# Substitutions in an antibody Fv directed at Ycf34

The starting antibody Fv covers a surface of the bacterial iron-sulfur protein Ycf34 where arginines flank a loop rich in proline and small polar residues. All structures, and every gain, loss or lack of change reported here, are computed rather than measured.

Target: MCICVDCRWVDRCQAYHAVERQHGVDHLSDVPDFEPRSPRIHVSVMDLPGGGAGIEWDVRACSSFTPDPGRWGRLRPGQAVPD

Starting Fv: VH: QVQLQQSDAELVKPGASVKISCKASGYTFTEFYMHWVKQKPEQGLEWIGYIDPEDGYTKYNEKFKGKATLTADKSSSTAYMQLNSLTSEDSAVYFCKMNAFLYWGQGTTLTVSS VL: DIVMTQSQKFMSTSLGNRVSVTCKASQNIRILLAWFQQKPGQSPKTLIYSASYRHSGVPDRFTGSGSGTDFTLTINNVQSEDLAEYFCQQYYSYPFTFGGGTKLEIK

Structure prediction before any mutation:
């Protein structure tokens, strides 16, 4: 799970917007206007249930990360926070 | 170069109030929350709260609600913490901190003496 | 509140040695942990954030590891200027909390 889900910038962040696209999930915003300083994207390969391999992007560190615990969930009440 | 310059040490009487300043330079002031931390030798470090300098939103540690009031002035890139109804338990070094984890101010020593 | 426990309050070592400072969280905090160094009479200085990422200007002899509840700051090739107190802090949930500190002495 990306640290971005608990970041003040999650609904404006250009890096998280790219993570959303990589995972095929709905964007929090169509017009992300915040450029983070040094997002550190961890890339992993995982086995898919039907066979083959998927690629997961996971932001684990970022110089612009601004802790705001629970922010993603407050923007999308009742939805499961992306894994 | 990021710098957080805090106001000078304070010596005050019980019951008074003080306002500690933290002037930021070397980054965009509204990019990060400004945090405040209390340090006492026997009690270690305690998180007081933060302010979002963009809109003035604050979050407090419940322990410091009513004791501390955080404000910020975007035009001067300066954050403030006011401490009210001072007692000897408020004698400590107080730090401002850029974000939860990036840069610390030099600290402001507060002494509350009877 | 999440309690951050640094079980060793004091540690003593010699120049050039390797030392490990531990920090344990009372619940899963993922990787949302920072390490700070505070020399006598000075303000804290950030060493590590996100459990393992060195802050700008920090020597590579400082390394962080761990996730979940168990975290370690390792100092390789200890130098005389490493005489300090070391704190962990979680920023996973409010209120953000600090470990009690570990004072490193160099013989």

Numbering is sequential along each chain. Binder residues are labelled heavy or light, and unlabelled residues belong to the target. Initially, heavy E31, heavy D52 and light R30 form salt bridges with R37, R8 and D6, respectively, while aromatic side chains from both chains surround F65, P67 and P69. Each step is compared with the baseline, the best design up to that point.

## Heavy E31→G / light R30→Y

Predicted binding is unchanged by this pair, although the Fv adopts a different pose. Heavy G31 only grazes R12, giving up the salt bridge to R37 and hydrogen bonds to W9 and S64. Light Y30 leaves M1 and D6 to lie against I41, V43 and W57, hydrogen-bonding to the I41 backbone. These hydrophobic contacts may offset the lost charge pairs. The starting design remains the baseline.

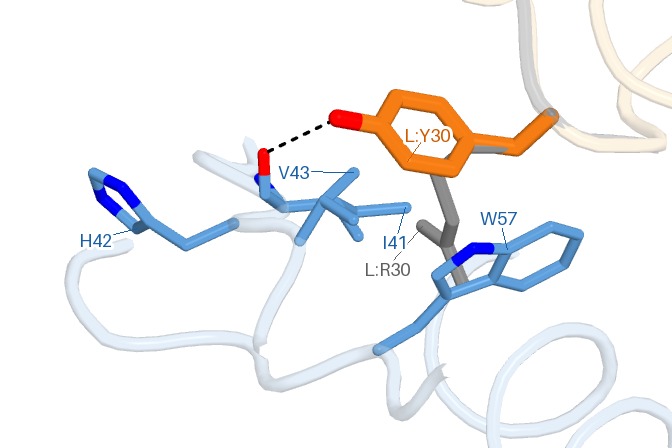
Light R30→Y near I41, H42, V43 and W57, with the old binder laid onto the new pose (old side chain gray, new orange, target residues blue). Each close-up shows one of several predicted models, with close polar atoms joined by dashes; a bond that most other predictions lack is treated as absent in the text.

## Heavy D52→L / light F96→Y

This variant ranks far lower than the baseline and cannot be placed reliably on the target. Leucine cannot form the salt bridge that heavy D52 makes with R8, and light Y96 adds a hydroxyl to a ring that sits against P67 and P69. Either could be responsible, and neither is kept.

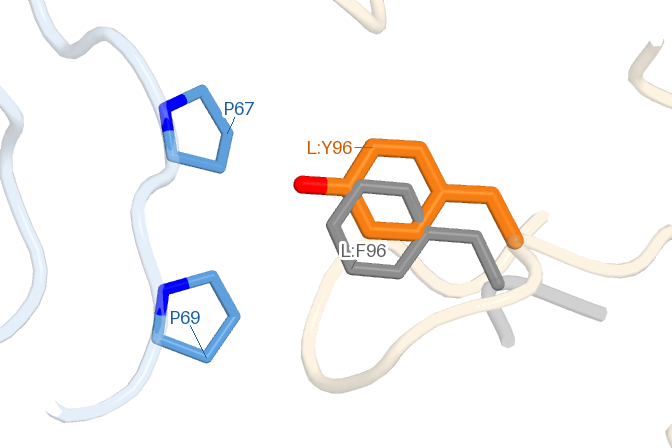
Light F96→Y with target P67 and P69.

## Heavy F32→H / light I31→H

The two histidines are predicted to destabilize the complex greatly, leaving its geometry uncertain. In the baseline, heavy F32 rests against S63 and S64, and light I31 against I3 and R60. A more polar ring may serve one of these sites poorly. Both substitutions are dropped.

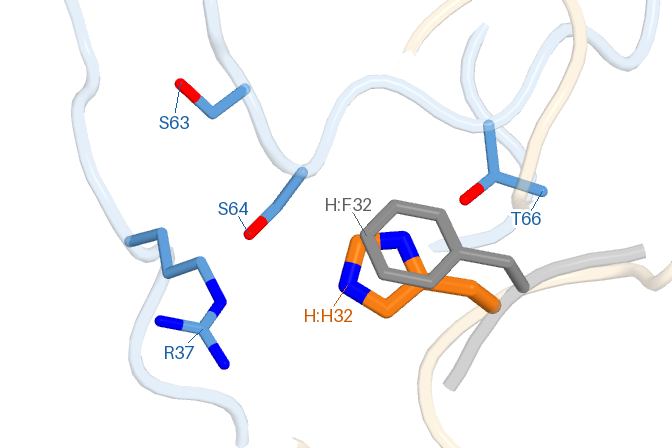
Heavy F32→H with target R37, S63, S64 and T66.

## Light Y53→F / light Y91→D

With these substitutions the Fv scores below the baseline, and no dependable binding mode emerges. Light F53 preserves the ring that meets R40, R60 and A61. Light D91 is the more drastic change, putting a charge where an aromatic ring covered the nonpolar F65 and P67, and so is the likelier cause. The baseline stands.

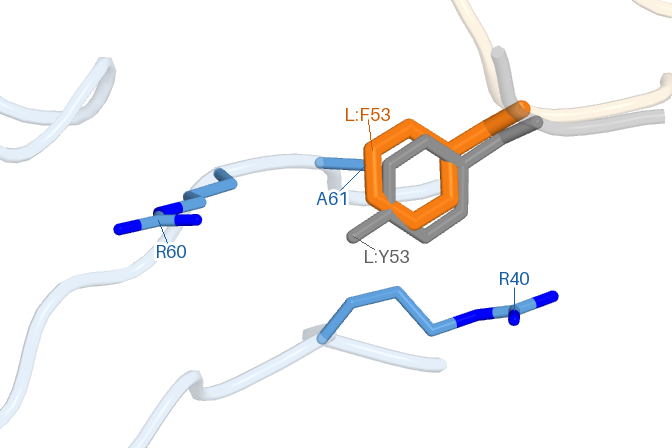
Light Y53→F with target R40, R60 and A61.

## Heavy D52→Q / light Y91→D

The Fv is predicted to bind far more weakly with this pair, again without a settled position. Glutamine is polar but lacks the charge that pairs with R8, and light D91 once more removes the ring from F65 and P67. Both positions now appear in repeated losses, though never alone. Neither substitution is retained.

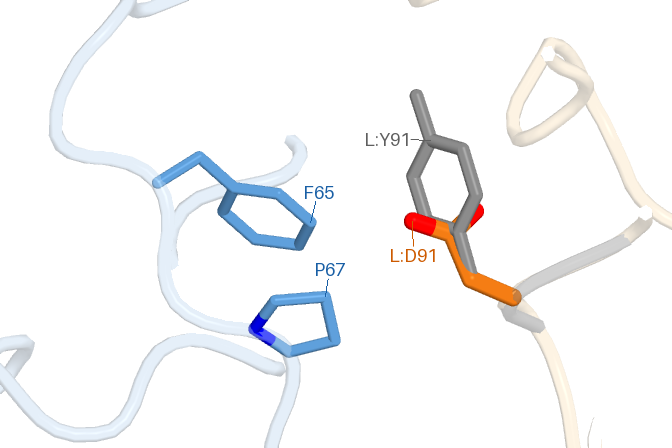
Light Y91→D with target F65 and P67, the variant laid onto the earlier design's pose.

## Heavy E31→P / heavy F101→R

Predicted binding is sharply reduced, and the modelled complex is unreliable. Heavy P31 lacks the carboxylate that engages R37 and S64, and may distort the backbone that hydrogen-bonds to W9. Heavy R101 replaces a ring beside F65 and P67 with a positive charge, facing a surface already rich in arginine. The pair is discarded.

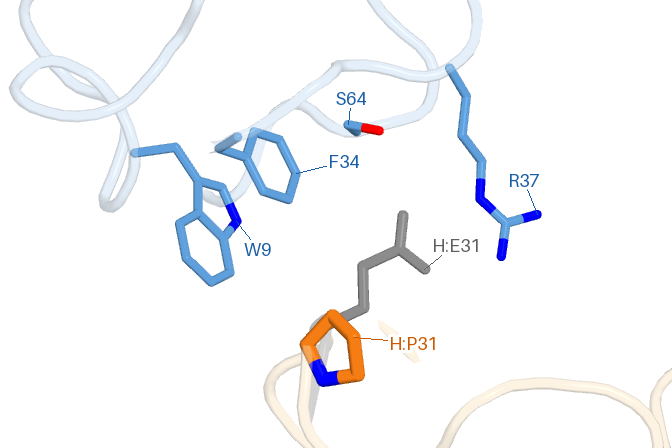
Heavy E31→P with target W9, F34, R37 and S64, the variant laid onto the earlier design's pose.

## Heavy E54→V / light Y92→I

This variant ranks level with the baseline. Heavy E54 has no persistent partner, and valine only brushes R8. Light Y92 and light I92 both make marginal contact with P69. Both positions appear peripheral in this complex, and the baseline is retained.

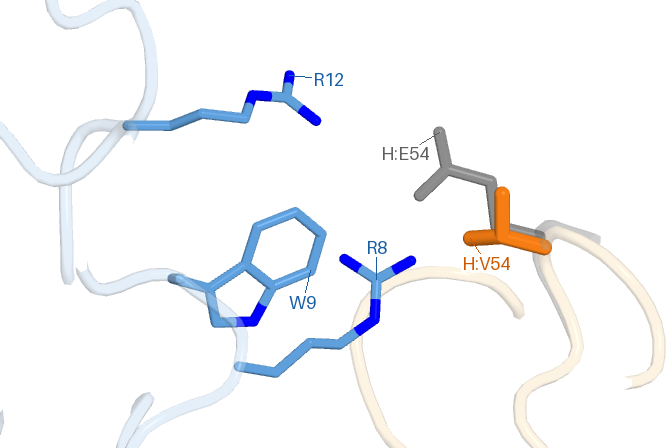
Heavy E54→V with target R8, W9 and R12.

## Heavy Y57→E / heavy F101→E

The two glutamates are predicted to stabilize the complex. Heavy position 57 makes no lasting contact before or after, and heavy E101 keeps P67 but loses F65. Elsewhere, heavy E31 gains a backbone hydrogen bond to T66 and heavy Y33 reaches D68, while light I31 releases I3 and R60.

The direct contacts do not explain the gain, although added negative charge may suit the target's arginines. This variant becomes the baseline.

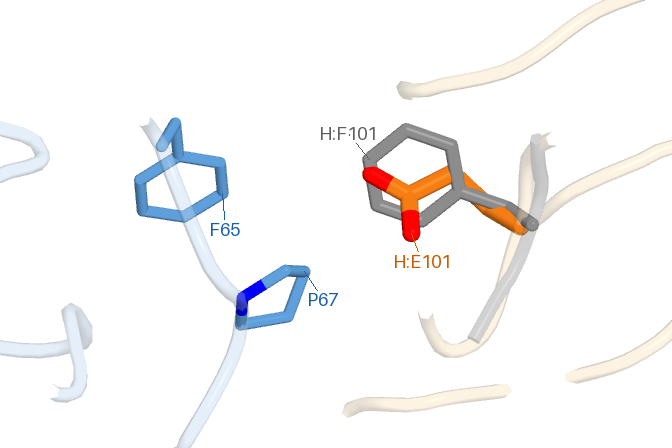
Heavy F101→E with target F65 and P67, the old binder laid onto the new pose.

## Heavy Y33→F / heavy E101→Y

The resulting Fv is predicted to bind more tightly. Heavy F33 still lies against R8, T66 and D68 but loses the hydrogen bond to D68, suggesting that the hydroxyl is dispensable. Heavy Y101 keeps the P67 contact, and a ring plausibly covers proline better than glutamate does. Light Y53 picks up A61, while heavy N99 loses packing with T66 and P67. The gain cannot be assigned to either substitution, and both are carried forward.

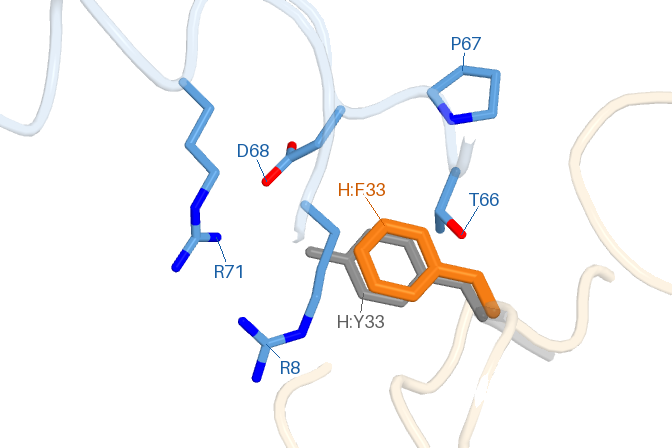
Heavy Y33→F with target R8, T66, P67, D68 and R71.

## Heavy Y101→G / light L32→K

This pair scores far below the baseline. Heavy G101 has no side chain to cover P67. Light K32 turns a glancing contact with D6 and F65 into a salt bridge with D6, but light R30 loses its own bridge to that residue, so the lysine appears merely to displace it. Heavy E31 also loses its hydrogen bond to S64. Neither substitution is kept.

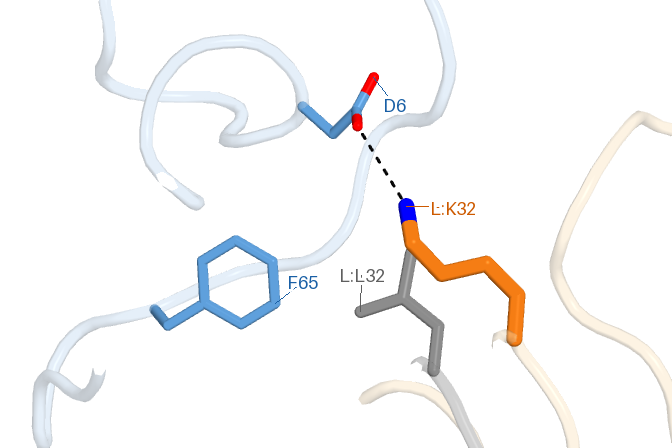
Light L32→K with target D6 and F65.

## Light R30→F / light S93→Y

Predicted binding is reduced with these two aromatics. Light F30 forfeits the D6 salt bridge and only skims M1 and I3, while light Y93 engages P69 no more than serine does. New packing elsewhere, including heavy Y101 against F65, does not make up the difference. The lost charge pair is a plausible cause, since the ring finds no replacement site as light Y30 did in its altered pose. The baseline holds.

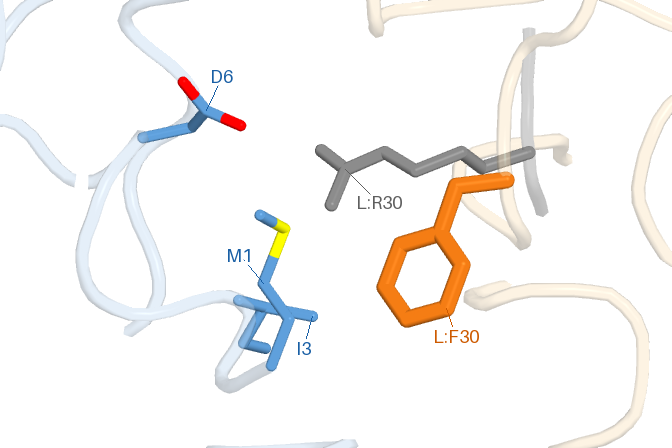
Light R30→F with target M1, I3 and D6.

## Light L32→H / light F96→Y

These substitutions leave predicted binding essentially unchanged. Light H32, like leucine, is only loosely in touch with D6, and light Y96 preserves the contact with P69. Tolerance of this tyrosine points to heavy D52→L as the cause of the earlier loss, although the baseline has since changed. The pair is not adopted.

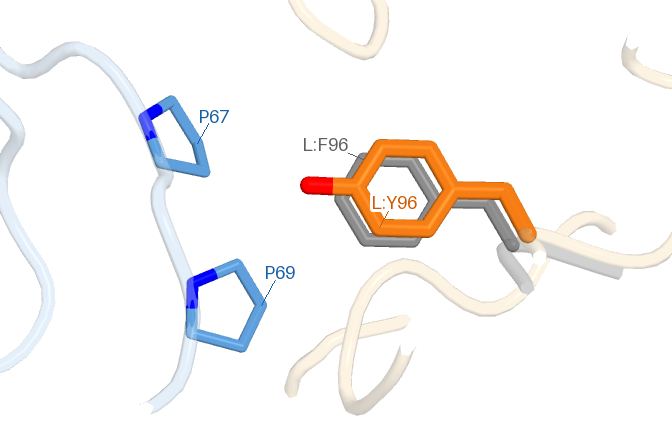
Light F96→Y with target P67 and P69.

## Heavy F33→T / light Y53→I

The variant ranks lower, and its pose shifts. Heavy T33 abandons R8, T66 and D68 for a faint contact with R37, and light I53 trades A61 for an equally faint one with R60. Heavy E31 loses its salt bridge and its hydrogen bonds to W9 and S64, forming hydrogen bonds with R37 and S38 instead. A ring at heavy position 33 may hold this loop in register. Both substitutions are dropped.

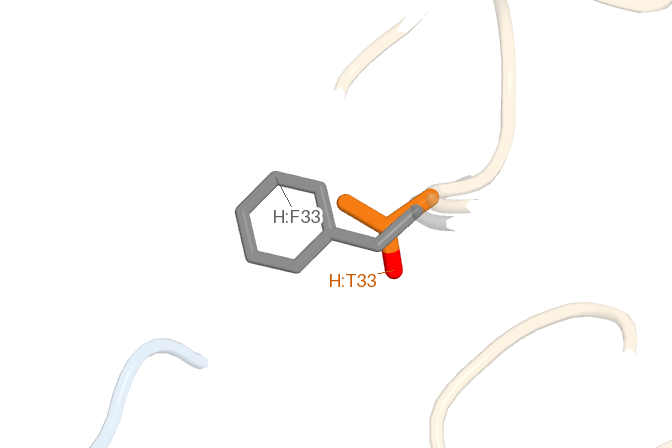
Heavy F33→T with the old binder laid onto the new pose and no target residue near enough to draw.

## Heavy E54→I / light Y94→T

The Fv scores about the same as the baseline despite several lost contacts. Heavy I54 stays against W9 but cannot form the salt bridge that glutamate now makes with R12, and heavy D55 loses its bridge to R8. Light T94 gives up D68 and P69. New light-chain contacts with I3 and R60 may compensate. The baseline is unchanged.

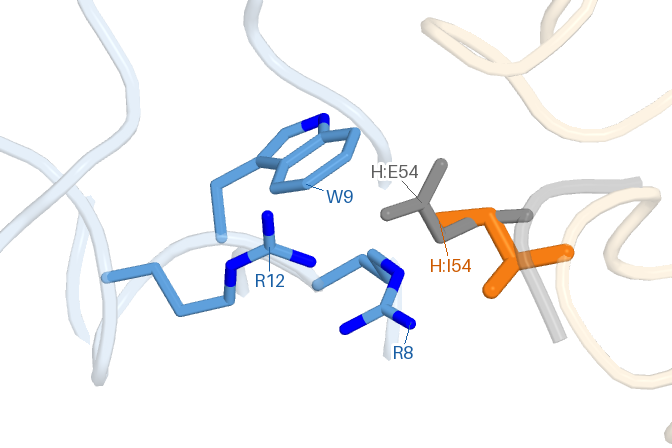
Heavy E54→I with target R8, W9 and R12.

## Light I31→H / light Y92→N

This pair is predicted to stabilize the complex, for reasons the contacts do not reveal. Light position 31 has no consistent partner as either residue, light N92 grazes P69 as tyrosine does, and light Y53 loses A61. The earlier loss involving light H31 may therefore reflect heavy F32→H, or the contacts that light I31 made at that stage. Both substitutions are carried forward.

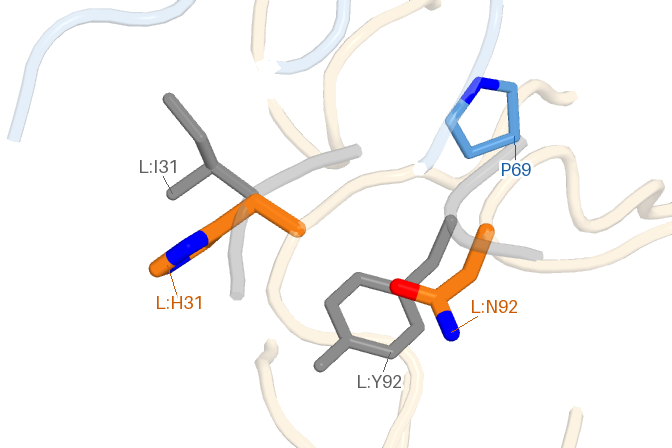
Light Y92→N and light I31→H with target P69.

## The final design and what the surface favors

The best design carries heavy Y33→F / Y57→E / F101→Y and light I31→H / Y92→N. It ranks far higher than the starting Fv, and its interface is predicted with confidence.

Final Fv: VH: QVQLQQSDAELVKPGASVKISCKASGYTFTEFFMHWVKQKPEQGLEWIGYIDPEDGETKYNEKFKGKATLTADKSSSTAYMQLNSLTSEDSAVYFCKMNAYLYWGQGTTLTVSS VL: DIVMTQSQKFMSTSLGNRVSVTCKASQNIRHLLAWFQQKPGQSPKTLIYSASYRHSGVPDRFTGSGSGTDFTLTINNVQSEDLAEYFCQQYNSYPFTFGGGTKLEIK

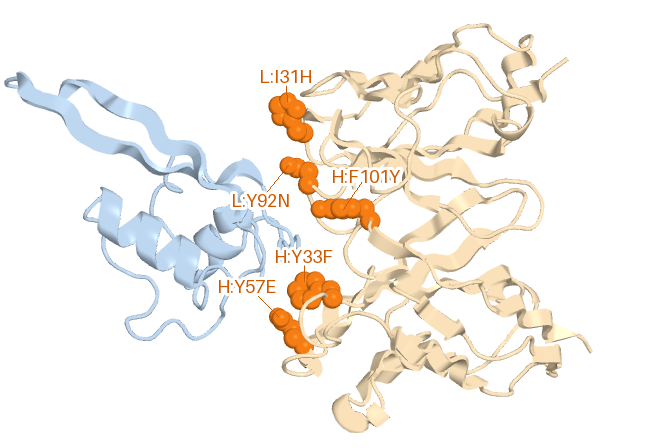
The final complex, with the target pale blue, the binder pale orange and side chains that differ from the start as orange spheres.

The predictions favor aromatic cover along the S64 to P69 segment. Heavy F32 meets S64, heavy F33 spans R8, T66 and D68, heavy Y101 and light Y91 flank P67, and light position 96 accepts phenylalanine or tyrosine against P69. Small heavy A100 also meets P67, and heavy N99 hydrogen-bonds to the F65 backbone.

Around this core, the predictions favor complementary charges: heavy E31 for R37, heavy D52 for R8 and light R30 for D6. Heavy E54, heavy D55 and light Y94 add contacts that appear more expendable.

Because every step is paired, the cautions remain inferences. In this pose, they argue against neutralizing heavy D52 or light R30, placing aspartate at light 91 or proline at heavy 31, shrinking heavy 33 to threonine, and adding a competing lysine near D6. Heavy 101 tolerates glutamate, but arginine and glycine there both accompany large predicted losses.